A glutamate stands out in this binding site, an acidic side chain on a strand among aromatic and aliphatic residues. It belongs to the target, an AraC effector-binding domain-containing protein from a Chloroflexota bacterium; the sequence shown may be just one domain. The binder is a 63-residue minibinder.

Target sequence: MVKGLKGHLMENFEVKIVTLEALKAASFYGFGETPEMDAHNAAKAWLEKHSLIKPNGYRNFGFNNPNPSAGSPNYGYEVWIVPSKGLPEDHGAKEIEFPGGLYAVAYCPSLDVIGQTWQKLVAWRDSSKYERAPHQWLEELYAPWEFSTDRFDLYLPIK

Starting binder: SDLGEPLGMIRGRAMFYLRLLEKKAAEGDEEAKKKLEDYKERFREIDKEFDEFVARQKEKEKQ

Predicted structure:
């Protein structure tokens, strides 16, 4: 898998069709007012323990679990870490298996436009030949362990 | 369109961004203060869209 594909334009909305292969991941979870930080902090500690903080050492995927409710300050966020050489045998984390699937993927250059970017991606799918699929939507952060998470690839499930 | 699932995640990320901007603005970051003022209106729109999503999901569950 290639992160930050050559030729994508930060100022243009471009959709790429991507198939994610089946994967095994270490899973980390946060719940609260900023659950993304809790989940990524847990993932970072685990990555450090296993010496995986290095260029191309792993991929990350994140999603809300649960999504926020109206009137509640609290929601959940789950992070999957996929080491490039597979999960260490004695890794000590919650393990998940994801069968993969087909995605429409869009680049998001900052948090302040992430909502608009998701809306554009859904509108793109709805006007395309593709249909909604039931597998998990995902966010892939370009620099998650520094908490400068202002760039993303957004994965919308399609079929 | 599938407004339901995207709106739920949009709200979560919007809440996180709003809280990050509030923290930076309280620390004196002038760029964050400007972005915070602009983003409060966008967050209000996101919050309204989320309430509408919940209403539509309840309607779908009756079908």
């Amino acid at each position: 898998m290639v992160k930050g594909l050559k030729g994508h334009l930060m100022e243009n909305f471009e959709v790429k069709i991507v198939t994610l292969e089946a994967l095994k991941a270490a899973s980390f979870y946060g719940f609260g007012e900023t659950p993304e930080m809790d989940a990524h902090n847990a993932a970072k500690a685990w990555l450090e323990k296993h010496s995986l903080i290095k260029p191309n050492g792993y991929r990350n995927f994140g999603f809300n679990n649960p999504n926020p409710s109206a009137g509640s300050p609290n929601y959940g966020y789950e992070v999957w870490i996929v080491p490039s050489k597979g999960l260490p045998e004695d890794h000590g984390a919650k393990e998940i298996e994801f069968p993969g699937g087909l995605y429409a993927v869009a680049y998001c250059p900052s948090l302040d436009v992430i909502g608009q970017t998701w809306q554009k991606l859904v509108a793109w799918r709805d006007s395309s030949k593709y249909e909604r699929a039931p597998h998990q939507w995902l966010e892939e952060l370009y620099a998650p362990w520094e908490f400068s998470t202002d760039r993303f690839d957004l994965y919308l499930p399609i079929k | 369109s599938d407004l339901g699932e995207p709106l739920g995640m949009i709200r979560g990320r919007a809440m996180f961004y709003l809280r990050l901007l509030e923290k930076k603005a309280a620390e004196g970051d002038e760029e964050a203060k400007k972005k915070l003022e602009d983003y409060k209106e966008r967050f209000r729109e996101i919050d309204k869209e989320f309430d509408e999503f919940v209403a539509r999901q309840k309607e779908k569950e009756k079908q």

Every structure and outcome here is computed, with effects judged by comparing modelled interfaces, and nothing is measured.

The glutamate is target E139. At the start, binder R13 forms salt bridges with it and with target E36, and the binder's first helix supplies most of the interface. Each candidate makes replacements in the binder and is compared with the parent sequence, the best design up to that point.

## Candidate 1

What does R13Y/F16I/Y39H do to the starting binder?

Prediction: Binding is weaker, and the parent stays. The model cannot place this candidate reliably. In the parent, binder R13 pairs with the two glutamates, F16 lies against target T34, E36, M37 and L111, and Y39 only grazes target D112. Disturbing the well-connected 13 and 16 is a plausible cause, but the replacements cannot be separated.

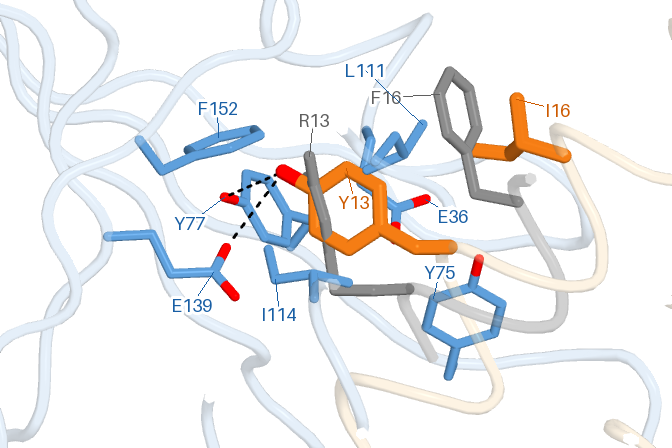
R13Y and F16I near target E36, L111 and E139, with old side chains gray, new ones orange and target residues blue. Each close-up shows one of several predicted models, with close polar atoms joined by dashes; the discussion ignores those that don't recur across predictions.

## Candidate 2

What happens with Y39F, in the second helix?

Prediction: Affinity is about the same, so the parent is kept. Removing the hydroxyl ends a marginal contact with target D112, while binder R11 gains a hydrogen bond to the backbone of target S69. The hydroxyl appears to contribute little.

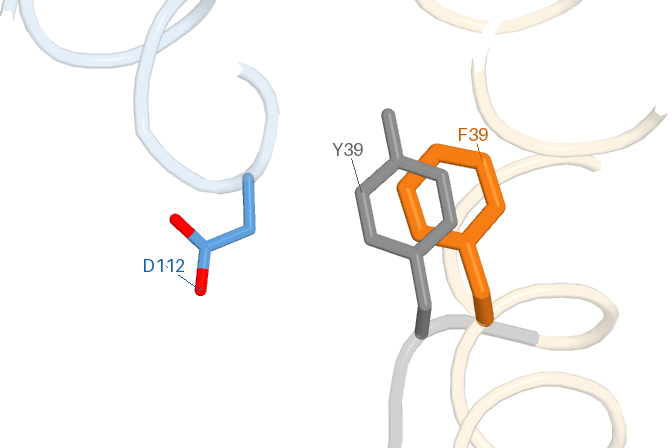
Y39F beside target D112.

## Candidate 3

How does D51N, in the same helix, compare?

Prediction: It ranks about level and is not adopted. Binder D51 has no lasting contact, and the neutral asparagine just brushes target A70 and G71. Binder R11 bonds to the target S69 backbone, while binder I10 loses target W118. Removing this charge seems insufficient to matter.

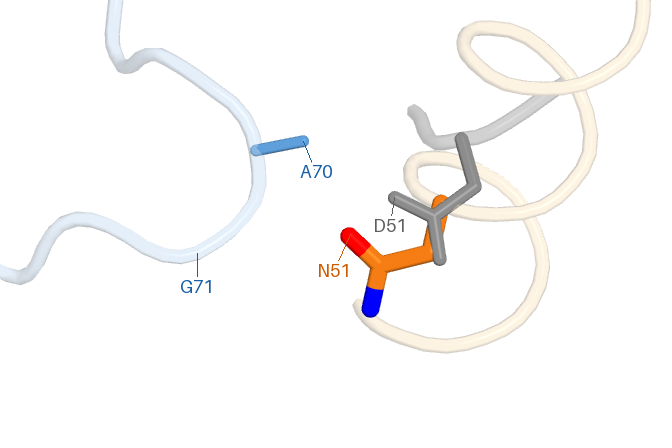
D51N beside target A70 and G71.

## Candidate 4

Where does S1F/R13V/Y17I rank?

Prediction: It ranks lower and is set aside. No dependable binding geometry emerges. Binder S1 has no stable contact to lose, whereas Y17 rests on target L111 and D112. Valine has neither the reach nor the charge that R13 offers the glutamates, though it shares the result with the other replacements.

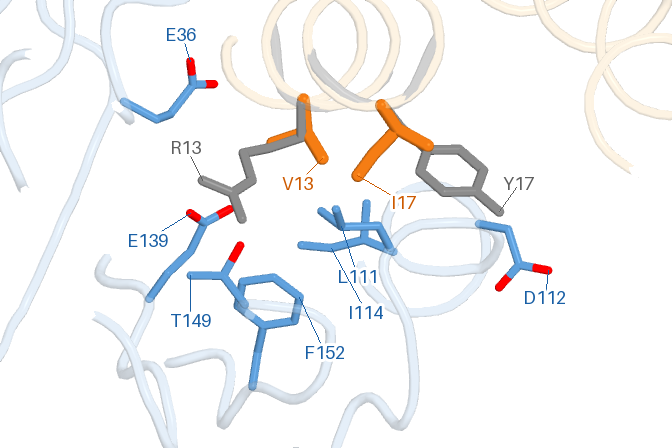
R13V and Y17I, laid onto the parent's pose, near target E36, L111, D112 and E139.

## Candidate 5

What follows from R11A/R13T/L20T, all in the first helix?

Prediction: This candidate is less likely to bind, by the model, and the parent stands. Its placement is uncertain. In the parent, binder R11 touches target A70 and L20 skims target L111. Threonine cannot reproduce the R13 salt bridges, the most substantial contacts at stake, but no single cause is isolated.

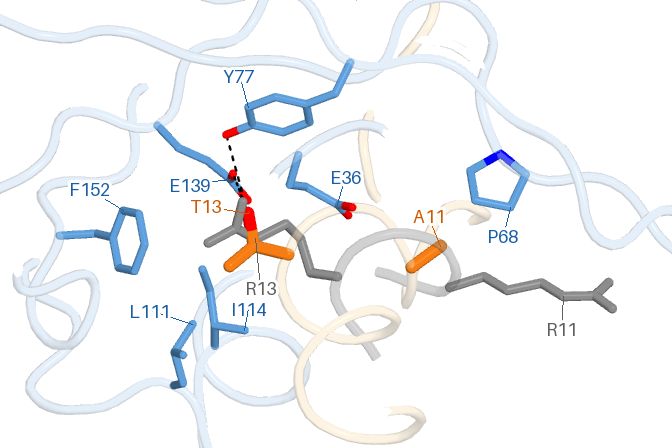
R13T and R11A near target E36, P68, Y77 and E139.

## Candidate 6

What does the model make of Y39L?

Prediction: Binding is essentially unchanged, and the parent remains. Leucine gives up the faint contact with target D112, and binder R11 gains a hydrogen bond to the target P68 backbone. Since phenylalanine and leucine are both tolerated, position 39 looks peripheral.

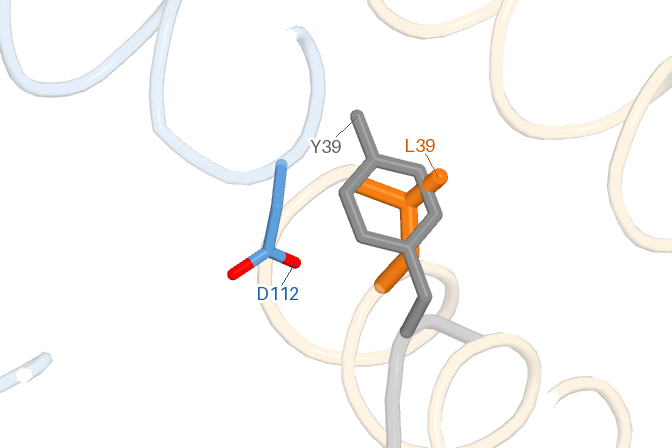
Y39L beside target D112.

## Candidate 7

How does the binder respond to D51F?

Prediction: The replacement is expected to enhance affinity, and this becomes the parent. Where aspartate has no lasting contact, phenylalanine settles against A70 in a target loop. An alanine methyl group suits a nonpolar partner, so the gain may come from covering it more fully than asparagine does in candidate 3.

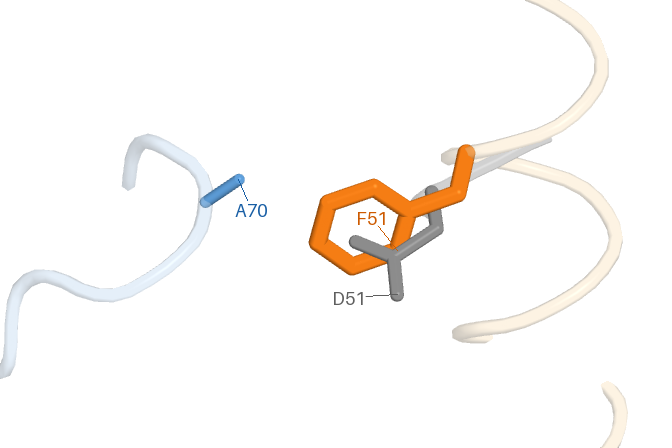
D51F beside target A70.

## Candidate 8

What is the effect of G4D/F16V on this parent?

Prediction: The pair is expected to reduce affinity and is dropped. Binder D4 makes a salt bridge with target R132, which glycine hardly reaches, and binder E49 bonds to target Q119. However, V16 touches target F147 in place of the T34, E36 and L111 that the phenyl ring covers, and binder M15 loses target Y75. The lost packing may outweigh the polar gains, although trading a glycine for aspartate could carry its own cost.

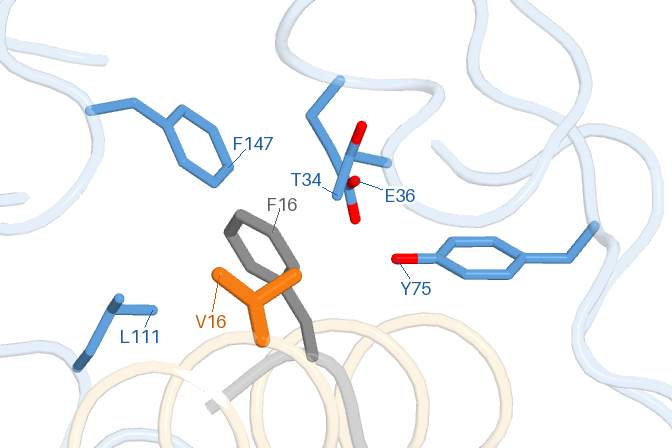
F16V near target T34, E36, L111 and F147.

## Candidate 9

How does P6Q/R13Y/F16K fare?

Prediction: Binding is weaker, leaving the parent in place. The model finds no trustworthy arrangement. Binder P6 normally meets target V122, and in this parent R13 adds a hydrogen bond with target N64 to its salt bridges. The candidate removes that arginine and puts polar or charged groups at two nonpolar contacts, any of which could contribute.

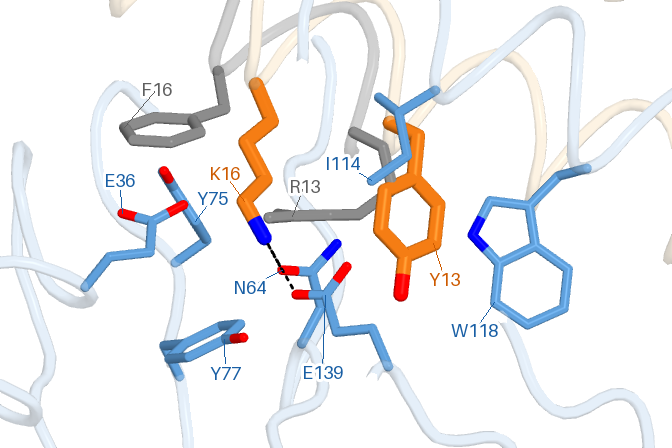
R13Y and F16K near target E36, N64, Y77 and E139.

## Candidate 10

What changes with R19H?

Prediction: It ranks lower and is not carried forward. Binder R19 lies along target E33 and P73. Histidine keeps E33, bonds to its backbone and touches target T34, while binder G12 bonds to target Y75 and binder M15 takes over P73. These contacts do not explain the decline; perhaps a long, positive side chain better suits the acidic E33.

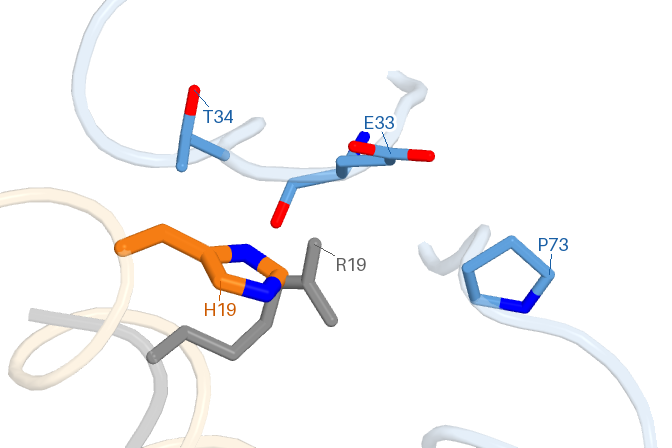
R19H near target E33, T34 and P73.

## Candidate 11

What does R13Y do alone?

Prediction: Binding is far weaker, and the parent is retained. The binder no longer has a reliable position on the target. Tyrosine cannot form the salt bridges with target E36 and E139, and the arginine's contacts with target N64, I114 and W118 are also at stake. In this background, replacing R13 is enough to cause a large predicted loss.

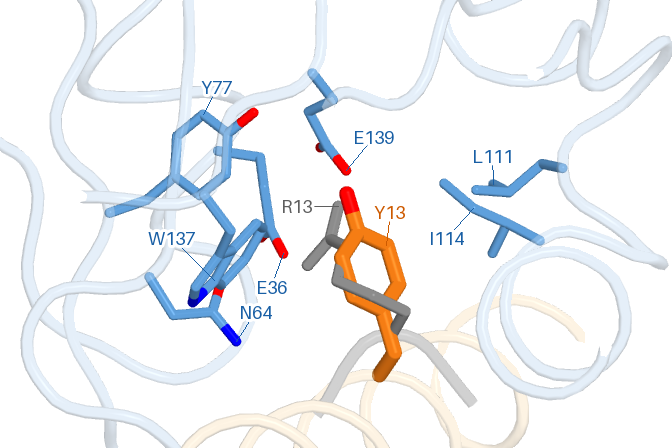
R13Y, laid onto the parent's pose, near target E36, N64, I114 and E139.

## Candidate 12

And what about R11Y/R13Y/M15W?

Prediction: The combination ranks about even with the parent, which stays. Binder Y13 now fits among target E36, Y77, L111, I114, E139 and F152 and hydrogen-bonds to target H40. Binder Y11 leans on target P68, which R11 only grazes, and W15 keeps target Y75 while giving up P68. Binder Y39 gains target D112, and binder R19 loses target E33.

The same tyrosine costs heavily alone, so one or both companions evidently compensate. The pocket can apparently accept a ring without salt bridges, depending on the rest of the helix.

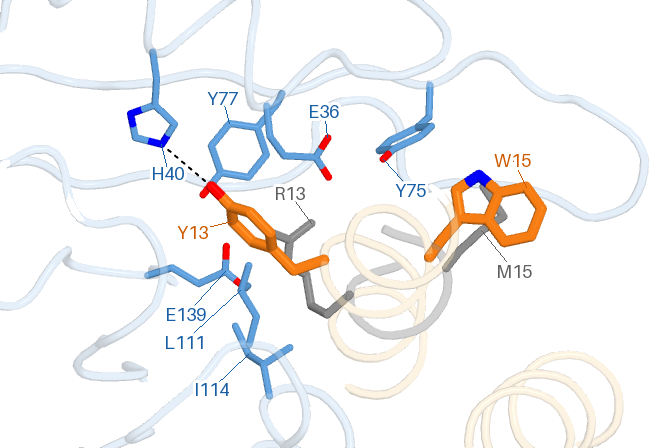
R13Y and M15W near target E36, H40, Y75, Y77 and E139.

## Candidate 13

What comes of E5M/P6M, near the start of the first helix?

Prediction: The candidate is more likely to bind, by the model, and becomes the parent. Binder M5 rests on target W137, whereas E5 scarcely reaches target N67. Binder M6 keeps proline's contact with target V122 and adds Q119 and W137. Flexible, nonpolar methionines plausibly suit this tryptophan and valine surface, though neither is tested alone.

Binder D2 also gains a salt bridge with target R125 and contact with R132, while approaching the like-charged target D126. Binder M9 loses target W137, and binder R19 loses target E33.

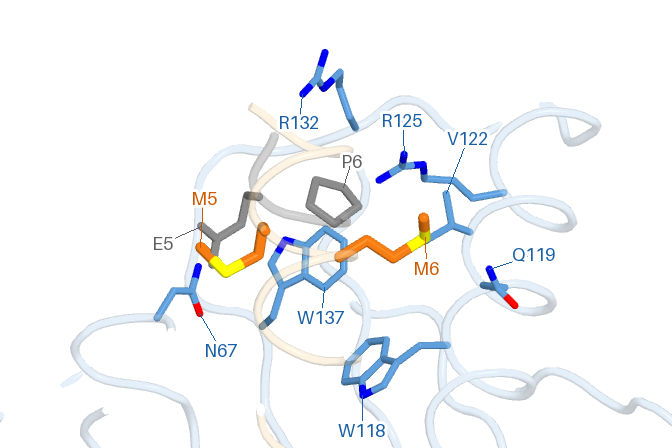
P6M and E5M near target Q119, V122 and W137.

## Candidate 14

How much does R11M matter?

Prediction: Binding is much stronger, and M11 joins the parent. Both arginine and methionine touch target P68, so the local contact does not explain the size of the gain. Elsewhere, binder F16 and L20 gain target F147, and binder R19 regains target E33. An uncharged side chain beside the proline may let the whole helix seat better.

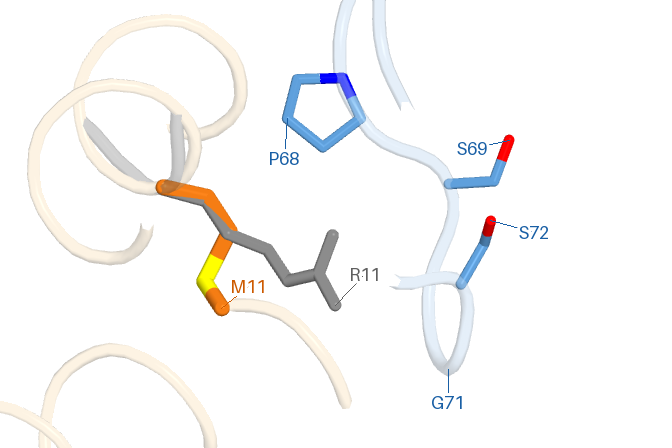
R11M near target P68, S69, G71 and S72.

## Candidate 15

Where does G8A/M9Y/R13W leave the design?

Prediction: It ranks higher, and all three replacements are carried forward. Binder A8 touches target N67 in place of glycine's backbone hydrogen bond to target N64. Binder Y9 keeps methionine's contacts with target N64, W118 and E139, adds F63 and W137, and bonds to the N64 backbone.

Binder W13 gives up the salt bridges and the bond to N64, but retains target E36, Y77, L111, I114 and E139 and adds F147. Its ring NH hydrogen-bonds to E139, so tryptophan may satisfy both the acidic and nonpolar sides of the pocket. The gain belongs to the set, and comes despite binder M6 losing target W118, I10 losing target Q119, and R42 losing a salt bridge with target D112.

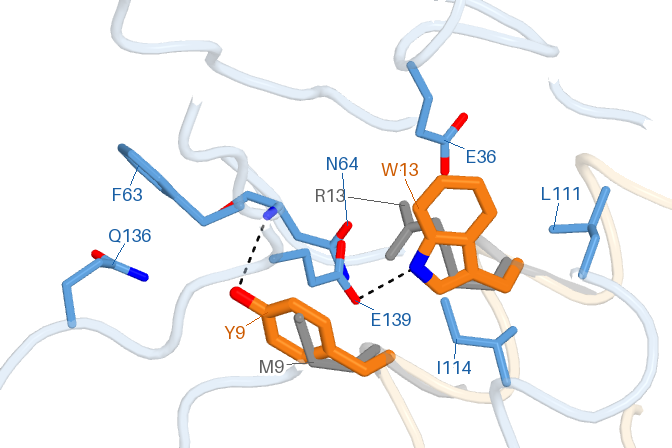
R13W and M9Y near target E36, F63, N64, I114 and E139.

## Candidate 16

What difference does Y9R make?

Prediction: Affinity hardly moves, and the parent keeps Y9. Arginine still lies against target W118 and W137 and hydrogen-bonds to target N67, but loses target F63, N64 and E139. Binder M6 and I10 recover target W118 and Q119, respectively. Methionine, tyrosine and arginine all reach W118, suggesting that reach matters more here than a ring.

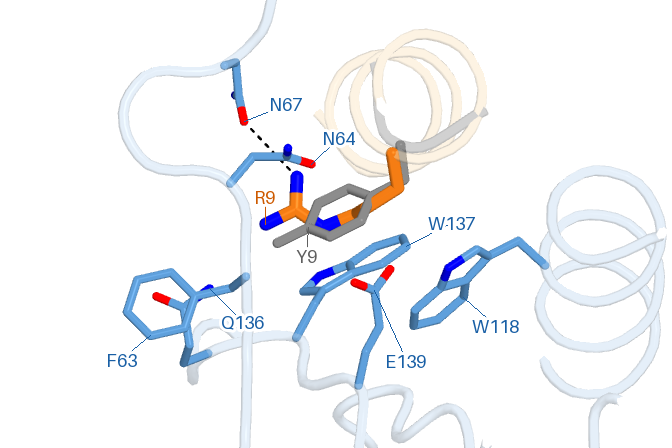
Y9R near target N64, N67, W118 and W137.

## Candidate 17

How does D2T/F50V compare with the parent?

Prediction: It is expected to reduce affinity sharply and is discarded. Binder D2, in the opening loop, forms salt bridges with target R125 and R132 and touches W137. Binder F50, in the second helix, covers target P68, S69 and A70. Neither T2 nor V50 holds a lasting contact. Lost charge pairing and lost ring coverage are both credible causes, in unknown shares.

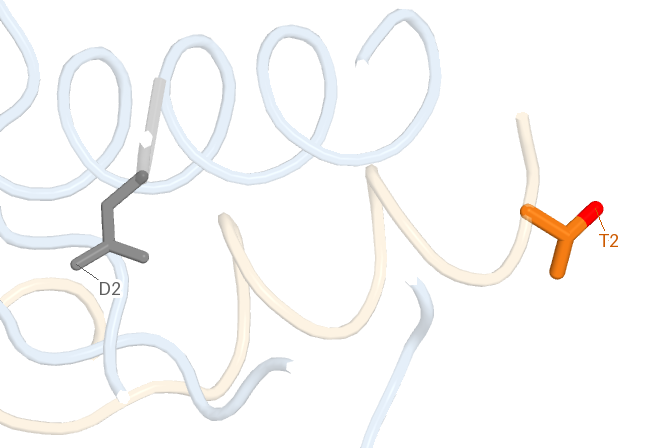
D2T, with the old binder laid onto the new pose and no target residue near enough to draw.

## Candidate 18

What is the result of F51N?

Prediction: The ranking is about the same, so F51 stays. Asparagine maintains the contact with target A70 and adds a hydrogen bond to the target G71 backbone. In candidate 3 it only brushes this loop. Firm contact with the loop, in either form, may therefore count for more than an aromatic side chain.

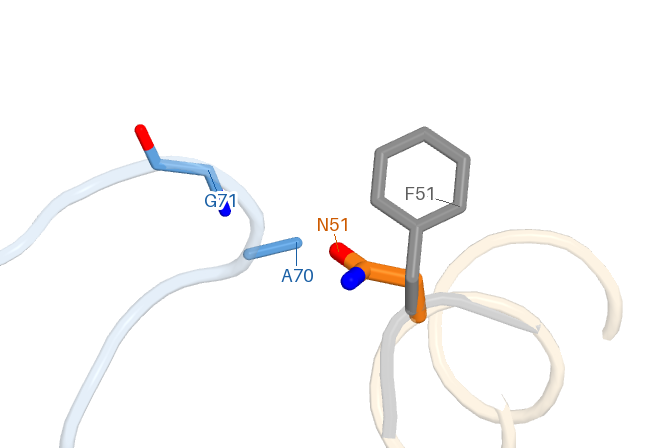
F51N beside target A70 and G71.

## Candidate 19

What happens with W13V?

Prediction: The candidate is far less likely to bind, by the model, and the parent holds. No credible placement remains. Valine cannot hydrogen-bond to target E139 and is probably too small to span the pocket formed with target E36, Y77, L111, I114 and F147. This single replacement shows how heavily the modelled interface depends on position 13.

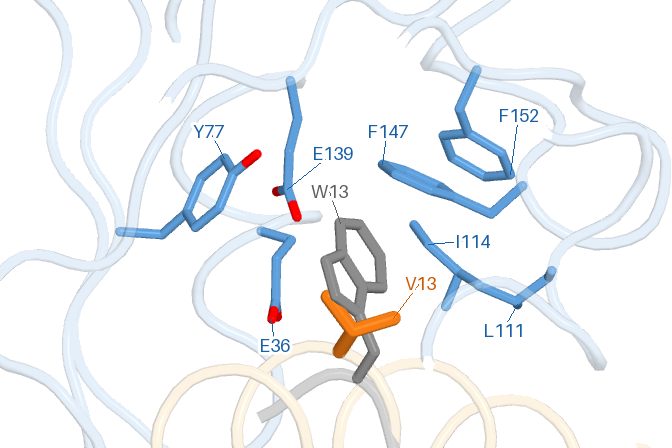
W13V, laid onto the parent's pose, near target E36, Y77, L111, E139 and F147.

## The resulting design

The best design overall is candidate 15, which carries E5M/P6M/G8A/M9Y/R11M/R13W/D51F. It ranks far higher than the starting binder, and the model is confident of its interface.

Final binder: SDLGMMLAYIMGWAMFYLRLLEKKAAEGDEEAKKKLEDYKERFREIDKEFFEFVARQKEKEKQ

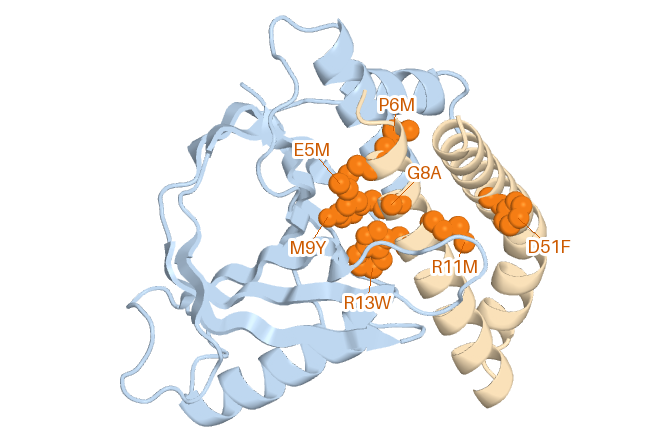
The whole final complex, with the target pale blue, the binder pale orange and side chains that differ from the start shown as orange spheres.

## What this target wants

The predictions favor a large side chain at binder position 13 that fills the pocket and offers target E139 a polar partner. Arginine serves, as does tryptophan introduced with A8 and Y9. Tyrosine is tolerated only in one combination, and every candidate with valine or threonine here ranks lower.

Around that anchor, the model favors nonpolar coverage: methionines at binder positions 5 and 6 against target W137 and V122, a long side chain at 9 against target W118, and methionine over arginine at 11. Binder F16, Y17 and L20 cover the surface around target L111 and F147, and F50 covers the target loop from P68 to A70, though none is tested alone. Position 51 takes phenylalanine or, in the final background, asparagine, while position 39 tolerates phenylalanine or leucine.

At the edges, the predictions favor complementary charge, with binder D2 facing target R125 and R132 and binder R19 facing target E33. They argue against shrinking position 13, putting histidine at 19, or losing D2 and F50 together, and every candidate that replaces F16 ranks lower.